Interviewer: The target is an HPt domain-containing protein from Methylobacterium.

Target sequence: MRPVYDPGTLTELEGIFGRPRLMDLLDRLRTEIAQRLRAPASDRATLGHDAHTLLSVSGSLGFNELSGRCAEMERACLQGADLTRPLAAAQAAATNAIAAIEILRDRR

Starting minibinder: SSRAAREAAIARGRENAKAAIKHFKLKNFDVVRELAEGFAKSSNREEYVARVRKKFGSLSESDARKLYKIFVLNGEEFSAYFENFPEGEAQ

Predicted starting complex, target first:
């Protein structure tokens, strides 16, 4: 089973900025997911831009599966390919990411 | 309010710059500003890494990749800080 996030990345970011700031950054990822994937844009240009933003933020936080699914979604938007499977895959990865973020925030 | 949110972003940008200086052993705030400007001019990580390593020859590829991540995650705060203090601060 592939990990939902890379613990090494989160440990490094916590070391640089502290836990409160890391929790804020995880909350930003939850917000980006809600805005860009929970109610996805209907036009390809906007959806592709949203996918690019999500792949960058999620990848930078170590959520590599979500980042990869968003990269696949961006590629499908740019190529005019069918969006059904890439969008569903990104949404599934996002559900796992949100669950992990909730667990991470609950550790006090 | 919008003003309070802006002021908070500026303060976080300053603290983020201090943290970057400490972690990456950077000389001063001016170096952080130049790294942030390089991020704003770059379209992706590979372009960023090449740009900042050309400008700062002692900067490792690993550190440049980490800096890219930091600017992705904190870009608004860095922008807010440096737009309000373009000269930077000696610290």
């Amino acid at each position: 089973m592939r990990p939902v996030y890379d613990p090494g990345t989160l440990t490094e970011l916590e070391g640089i900025f502290g836990r409160p700031r890391l929790m804020d950054l995880l909350d930003r990822l939850r917000t980006e997911i809600a805005q860009r994937l929970r109610a996805p844009a209907s036009d390809r240009a906007t959806l592709g831009h949203d996918a690019h933003t999500l792949l960058s933020v999620s990848g930078s936080l170590g959520f590599n599966e979500l980042s990869g699914r968003c990269a696949e979604m961006e590629r499908a938007c740019l190529q005019g390919a069918d969006l059904t499977r890439p969008l569903a895959a990104a949404q599934a990865a996002a559900t796992n990411a949100i669950a992990a973020i909730e667990i991470l925030r609950d550790r006090r | 309010s919008s003003r309070a949110a802006r002021e908070a972003a500026i303060a976080r940008g300053r603290e983020n710059a201090k943290a970057a200086i400490k972690h990456f052993k950077l000389k001063n705030f001016d170096v952080v500003r130049e790294l942030a400007e390089g991020f704003a001019k770059s379209s992706n990580r590979e372009e960023y890494v090449a740009r900042v390593r050309k400008k700062f020859g002692s900067l490792s590829e690993s550190d440049a990749r980490k800096l890219y991540k930091i600017f992705v995650l904190n870009g608004e705060e860095f922008s807010a800080y440096f737009e309000n203090f373009p000269e930077g601060e000696a610290q």

Designer: Every structure and outcome here comes from prediction, with no affinity measured.

Interviewer: What happens with glutamine in place of the binder's Ala19, leucine in place of Ile70 and tyrosine in place of Glu77?

Designer: Predicted affinity is far lower. Originally, Ala19 in helix 1 and Ile70 in helix 4 rest against target Phe17, while Glu77, also in helix 4, forms salt bridges with target Arg21 and Arg28. Losing that charge may hurt, but the variant cannot be placed reliably.

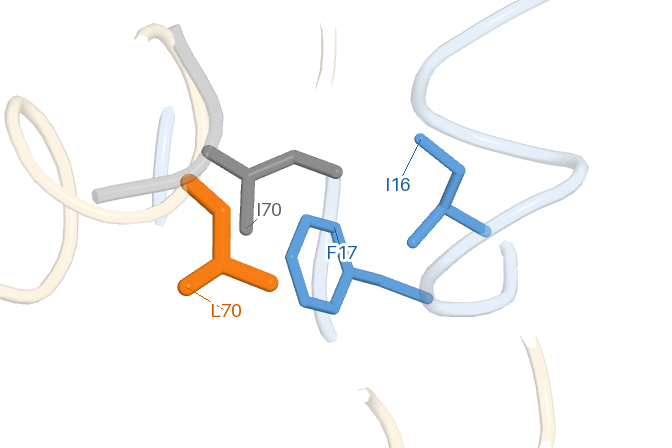
Leucine in place of Ile70 near target Ile16 and Phe17, with the old side chain gray, the new orange and target residues blue. Throughout, dashed lines are the polar contacts of just the one model drawn; the text counts only contacts that most of the models share.

Interviewer: And tryptophan in place of Asn16, with leucine in place of Ala19?

Designer: Computed binding goes down. Both helix 1 positions still touch target Phe17, and the tryptophan also reaches target Arg21, so the contacts don't explain the decline.

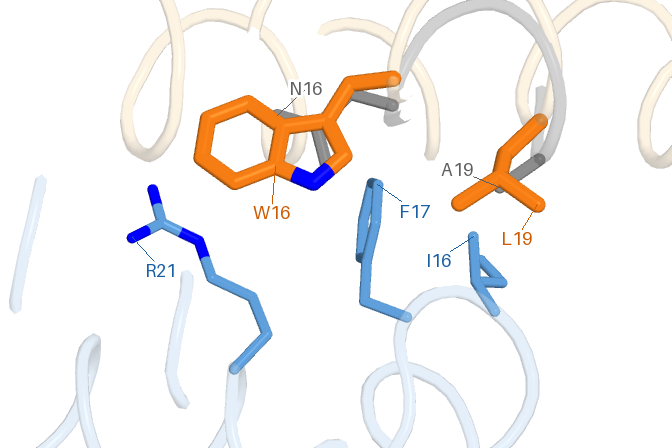
Tryptophan and leucine in place of Asn16 and Ala19, near target Ile16, Phe17 and Arg21.

Interviewer: What about glutamine in place of Ile70, histidine in place of Leu73 and glutamate in place of Asn74?

Designer: That variant is much less likely to bind, by the model, and its position is uncertain. In helix 4, Leu73 normally nestles among target Leu13, Leu25, Ser60 and Leu61, and Asn74 hydrogen-bonds to target Arg21. Polar replacements probably suit that largely greasy patch poorly.

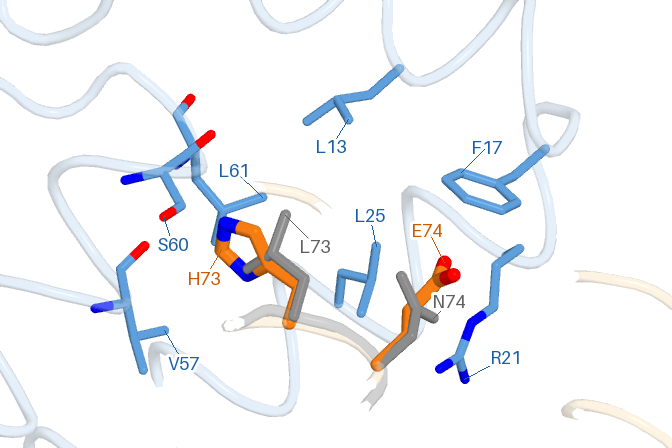
Histidine and glutamate in place of Leu73 and Asn74, overlaid on the earlier pose near target Leu13, Arg21, Leu25 and Leu61.

Interviewer: Tyrosine in place of Ala19 and tryptophan in place of Leu73?

Designer: They are predicted to impair binding severely. No dependable complex emerges, but the rings may be too bulky where alanine meets target Phe17 and leucine fits among the target's leucines.

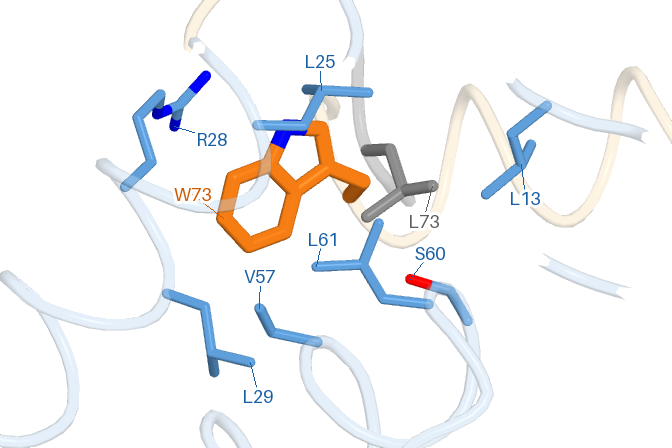
Tryptophan in place of Leu73, near target Leu13, Leu25 and Leu61.

Interviewer: How about serine in place of Val72 and glutamine in place of Glu77?

Designer: Computed binding falls steeply. Val72, in helix 4, lies against target Ser56 and Ser60. Serine offers less packing surface, and neutral glutamine cannot form salt bridges with the target's arginines. Either could matter, though the new contacts are uncertain.

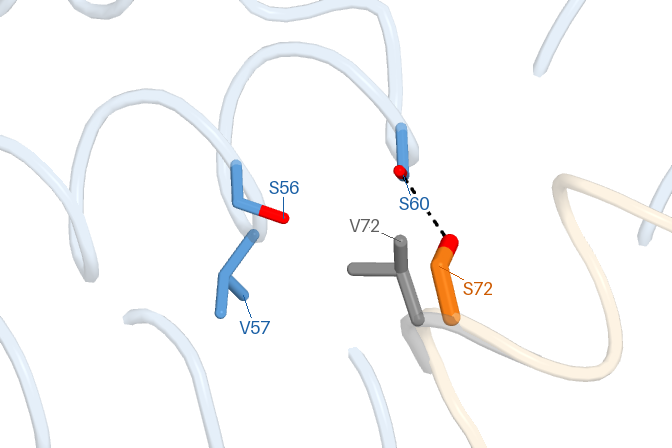
Serine in place of Val72, near target Ser56, Val57 and Ser60.

Interviewer: And methionine in place of Arg12, with arginine in place of Lys69?

Designer: This variant is predicted to bind more tightly and becomes the best design so far. In helix 1, Arg12 holds a positive charge near target Arg21 and Arg28; methionine still touches Arg21, presumably without the repulsion. In helix 4, Arg69 gives up lysine's salt bridge to target Glu12, but adds packing against target Thr9 and Leu13 and a hydrogen bond to the target's Ser60 backbone. The mutations' contributions can't be separated.

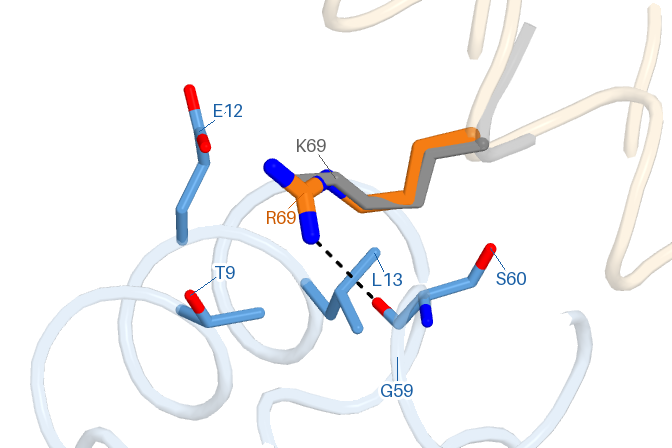
Arginine in place of Lys69, near target Thr9, Glu12, Leu13 and Ser60.

Interviewer: On that design, what do valine in place of Ala19 and serine in place of Val72 do?

Designer: Predicted affinity is much lower. Val19 reaches target Ile16 as well as Phe17, but Ser72 only grazes target Ser56 and Ser60. Losing valine's snug fit there is a plausible cause.

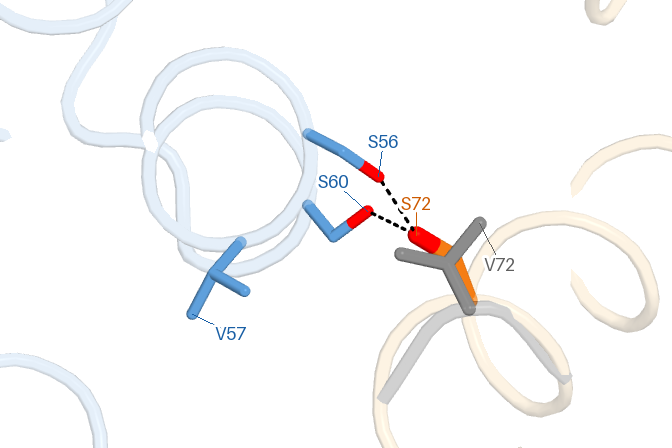
Serine in place of Val72, beside target Ser56, Val57 and Ser60.

Interviewer: What about isoleucine in place of Ala19, serine in place of Lys66 and valine in place of Ile70?

Designer: The variant is predicted to bind more weakly. Ile19 gains contact with target Ile16, while the shorter Val70 loses it. In helix 4, Ser66 substitutes a hydrogen bond for lysine's packing and salt bridge with target Glu12, probably a poorer match for that acid.

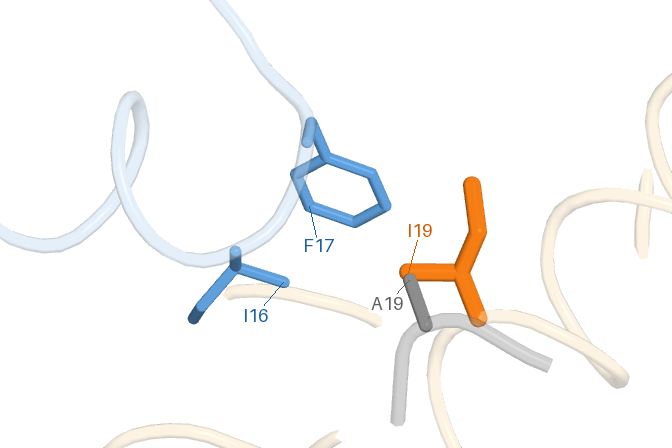
Isoleucine in place of Ala19, near target Ile16 and Phe17.

Interviewer: Leucine in place of both Asn16 and Ala20, with phenylalanine in place of Tyr81?

Designer: Computed binding goes up, and all three are carried forward. Leu16 meets target Phe17 as asparagine does, but its nonpolar surface may suit the ring better. Leu20 only brushes target Ile16, and position 81 in helix 4 has no lasting target contact either way. Elsewhere, Arg69 gains a hydrogen bond to the target's Gly59 backbone and Glu77 settles against target Arg21, while Ala19 and Ile70 leave Phe17. No single mutation can take the credit.

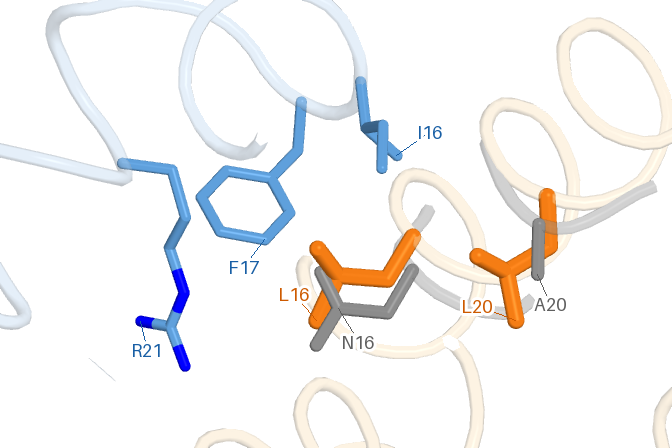
Leucines in place of Asn16 and Ala20, near target Ile16, Phe17 and Arg21.

Interviewer: And glutamine in place of Met12, with tyrosine in place of Phe24?

Designer: Predicted affinity is about the same, so neither is kept. Gln12 lies against target Arg21 as methionine does, suggesting that either neutral side chain serves. Either ring at binder position 24 merely skims target Ile16.

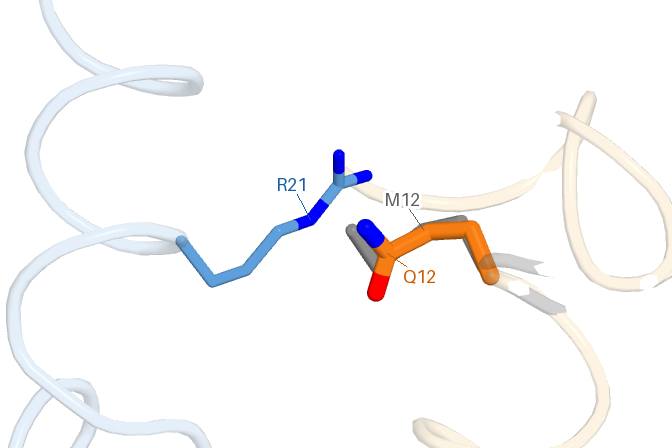
Glutamine in place of Met12, beside target Arg21.

Interviewer: What comes of arginine in place of Lys66, glutamate in place of Val72 and methionine in place of Leu73?

Designer: Computed binding drops sharply. Arg66 retains the salt bridge to target Glu12, and Met73 keeps leucine's packing partners. Glu72 hydrogen-bonds to target Ser56 and Ser60, but Arg69 loses its hydrogen bonds to the target backbone. Putting a charge in valine's close quarters may cost more than the new bonds repay.

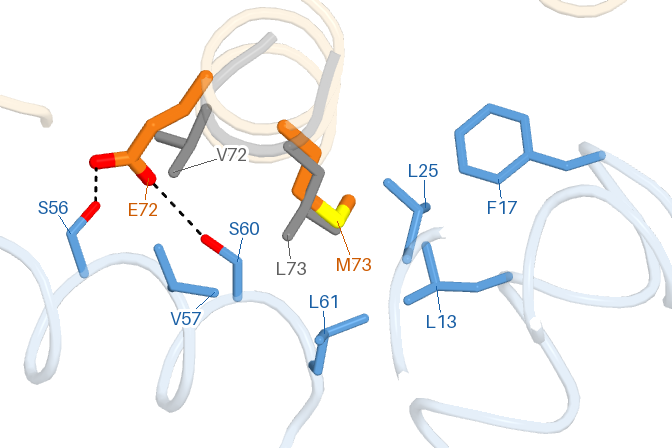
Methionine and glutamate in place of Leu73 and Val72, near target Leu25, Ser56, Ser60 and Leu61.

Interviewer: Tyrosine in place of Arg51 and histidine in place of Asn74?

Designer: By the model, that variant is far less likely to bind. Position 51, in helix 3, makes no stable target contact before or after. His74 leans on target Phe17 and Leu25 but lacks asparagine's hydrogen bond to target Arg21. That loss is a likely explanation, although Tyr51 could affect the fold.

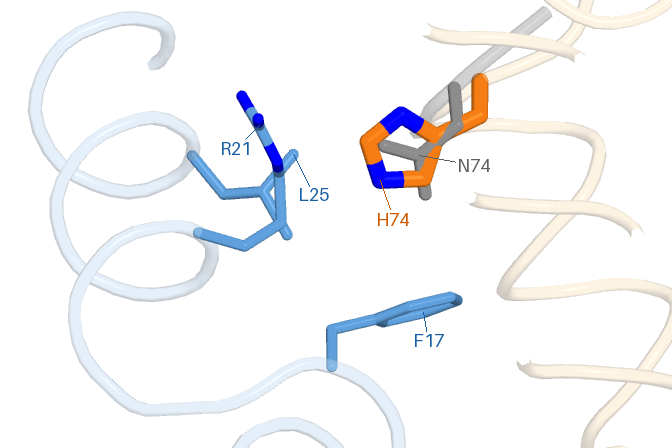
Histidine in place of Asn74, near target Phe17, Arg21 and Leu25.

Interviewer: How about glutamine in place of both Ala19 and His23, and phenylalanine in place of Glu77?

Designer: These are predicted to impair binding greatly. Position 19 stays at the fringe, and Gln23 keeps histidine's contact with target Ile16. Phe77 still touches target Arg21 but cannot form salt bridges with it or Arg28, and binder Met12 loses its contact there. The missing negative charge probably matters.

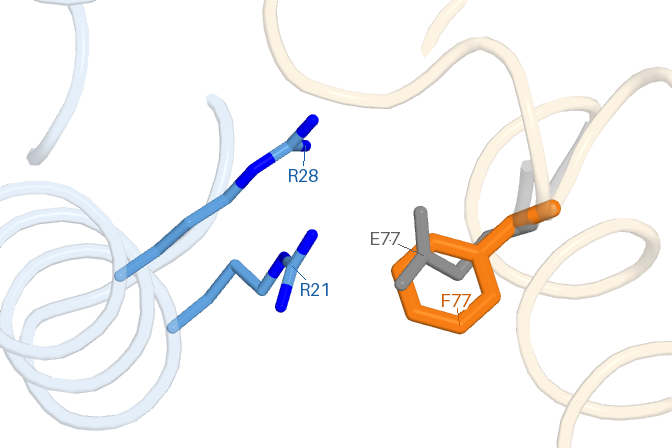
Phenylalanine in place of Glu77, near target Arg21 and Arg28.

Interviewer: And valine in place of Ala19, tyrosine in place of Leu73 and glutamine in place of Asn74?

Designer: Predicted affinity is far lower, with no trustworthy arrangement to inspect. Tyrosine may crowd the target's leucine patch, and the longer glutamine may misplace the amide that bonds to target Arg21.

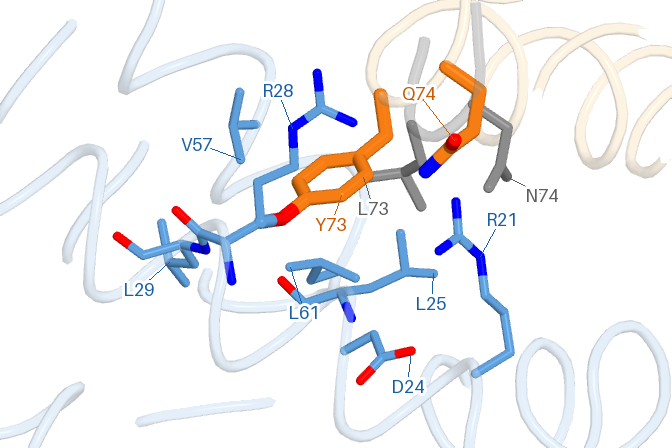
Tyrosine and glutamine in place of Leu73 and Asn74, near target Arg21, Leu25 and Leu61.

Interviewer: What about tyrosine in place of Lys66 and aspartate in place of Glu77?

Designer: The variant is predicted to bind much more weakly. Tyr66 spreads over target Glu12, Leu13 and Ile16 but forfeits the salt bridge. Asp77 pairs with target Arg21 and no longer Arg28, perhaps because it is shorter. The added packing apparently cannot offset the lost charge pairing.

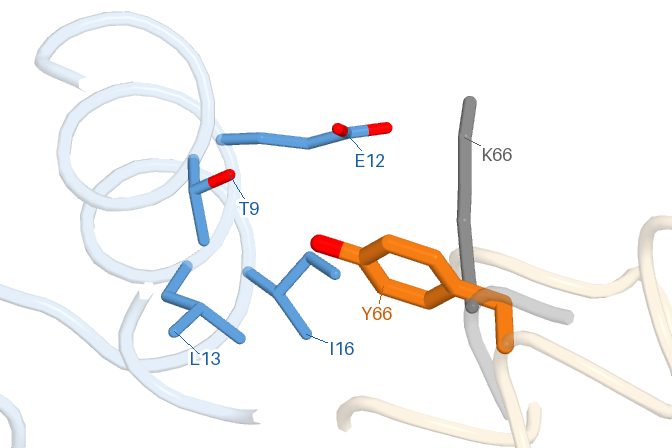
Tyrosine in place of Lys66, near target Thr9, Glu12, Leu13 and Ile16.

Interviewer: And tryptophan in place of each of Leu16, Leu73 and Glu77?

Designer: Computed binding goes down drastically, and the binder's placement is unresolved. Large rings may fit poorly where the leucines meet target Phe17 and the leucine patch, and the charge facing the target's arginines is gone.

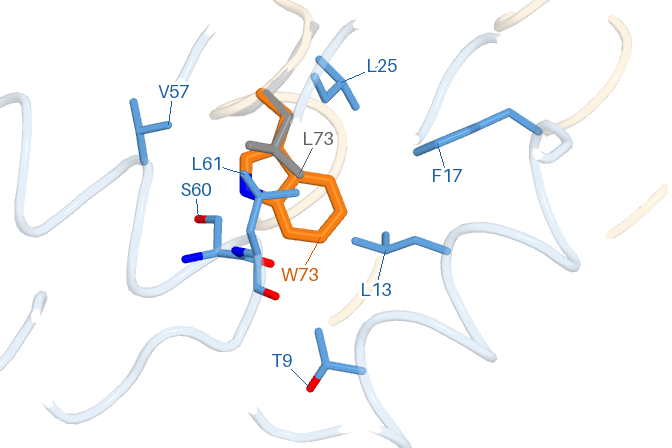
Tryptophan in place of Leu73, overlaid on the earlier pose near target Leu13, Leu25 and Leu61.

Interviewer: Which design is best overall?

Designer: The one carrying Met12, Leu16, Leu20, Arg69 and Phe81. It is predicted to bind far more tightly than the start, with a confidently modelled interface.

Its sequence: SSRAAREAAIAMGRELAKALIKHFKLKNFDVVRELAEGFAKSSNREEYVARVRKKFGSLSESDARKLYRIFVLNGEEFSAFFENFPEGEAQ

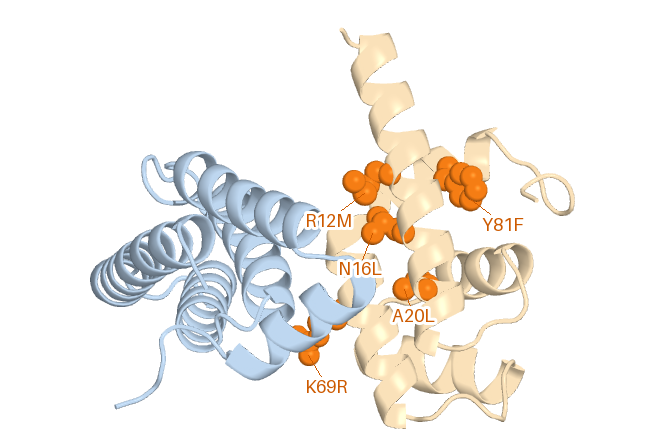
The final complex, with the target pale blue, the binder pale orange and side chains that differ from the start as orange spheres.

Interviewer: What does this target want from a binder?

Designer: The predictions favor an interface carried mainly by helix 4. At its center are medium-sized nonpolar residues: Leu73 in the target's leucine patch and Val72 against target Ser56 and Ser60. Around them, Lys66 complements target Glu12, Arg69 reaches the target backbone, Asn74 hydrogen-bonds to target Arg21, and Glu77 pairs with target Arg21 and Arg28. From helix 1, they favor a neutral residue at 12 beside those arginines and leucine at 16 against target Phe17, while binder His23 and Ile70 cover target Ile16.

They disfavor rings at binder position 73, polar residues at 72, larger residues at 19 or 74, loss of the positive charge at 66, and shortening or neutralizing Glu77. Because the mutations all come in groups, each of these preferences is an inference.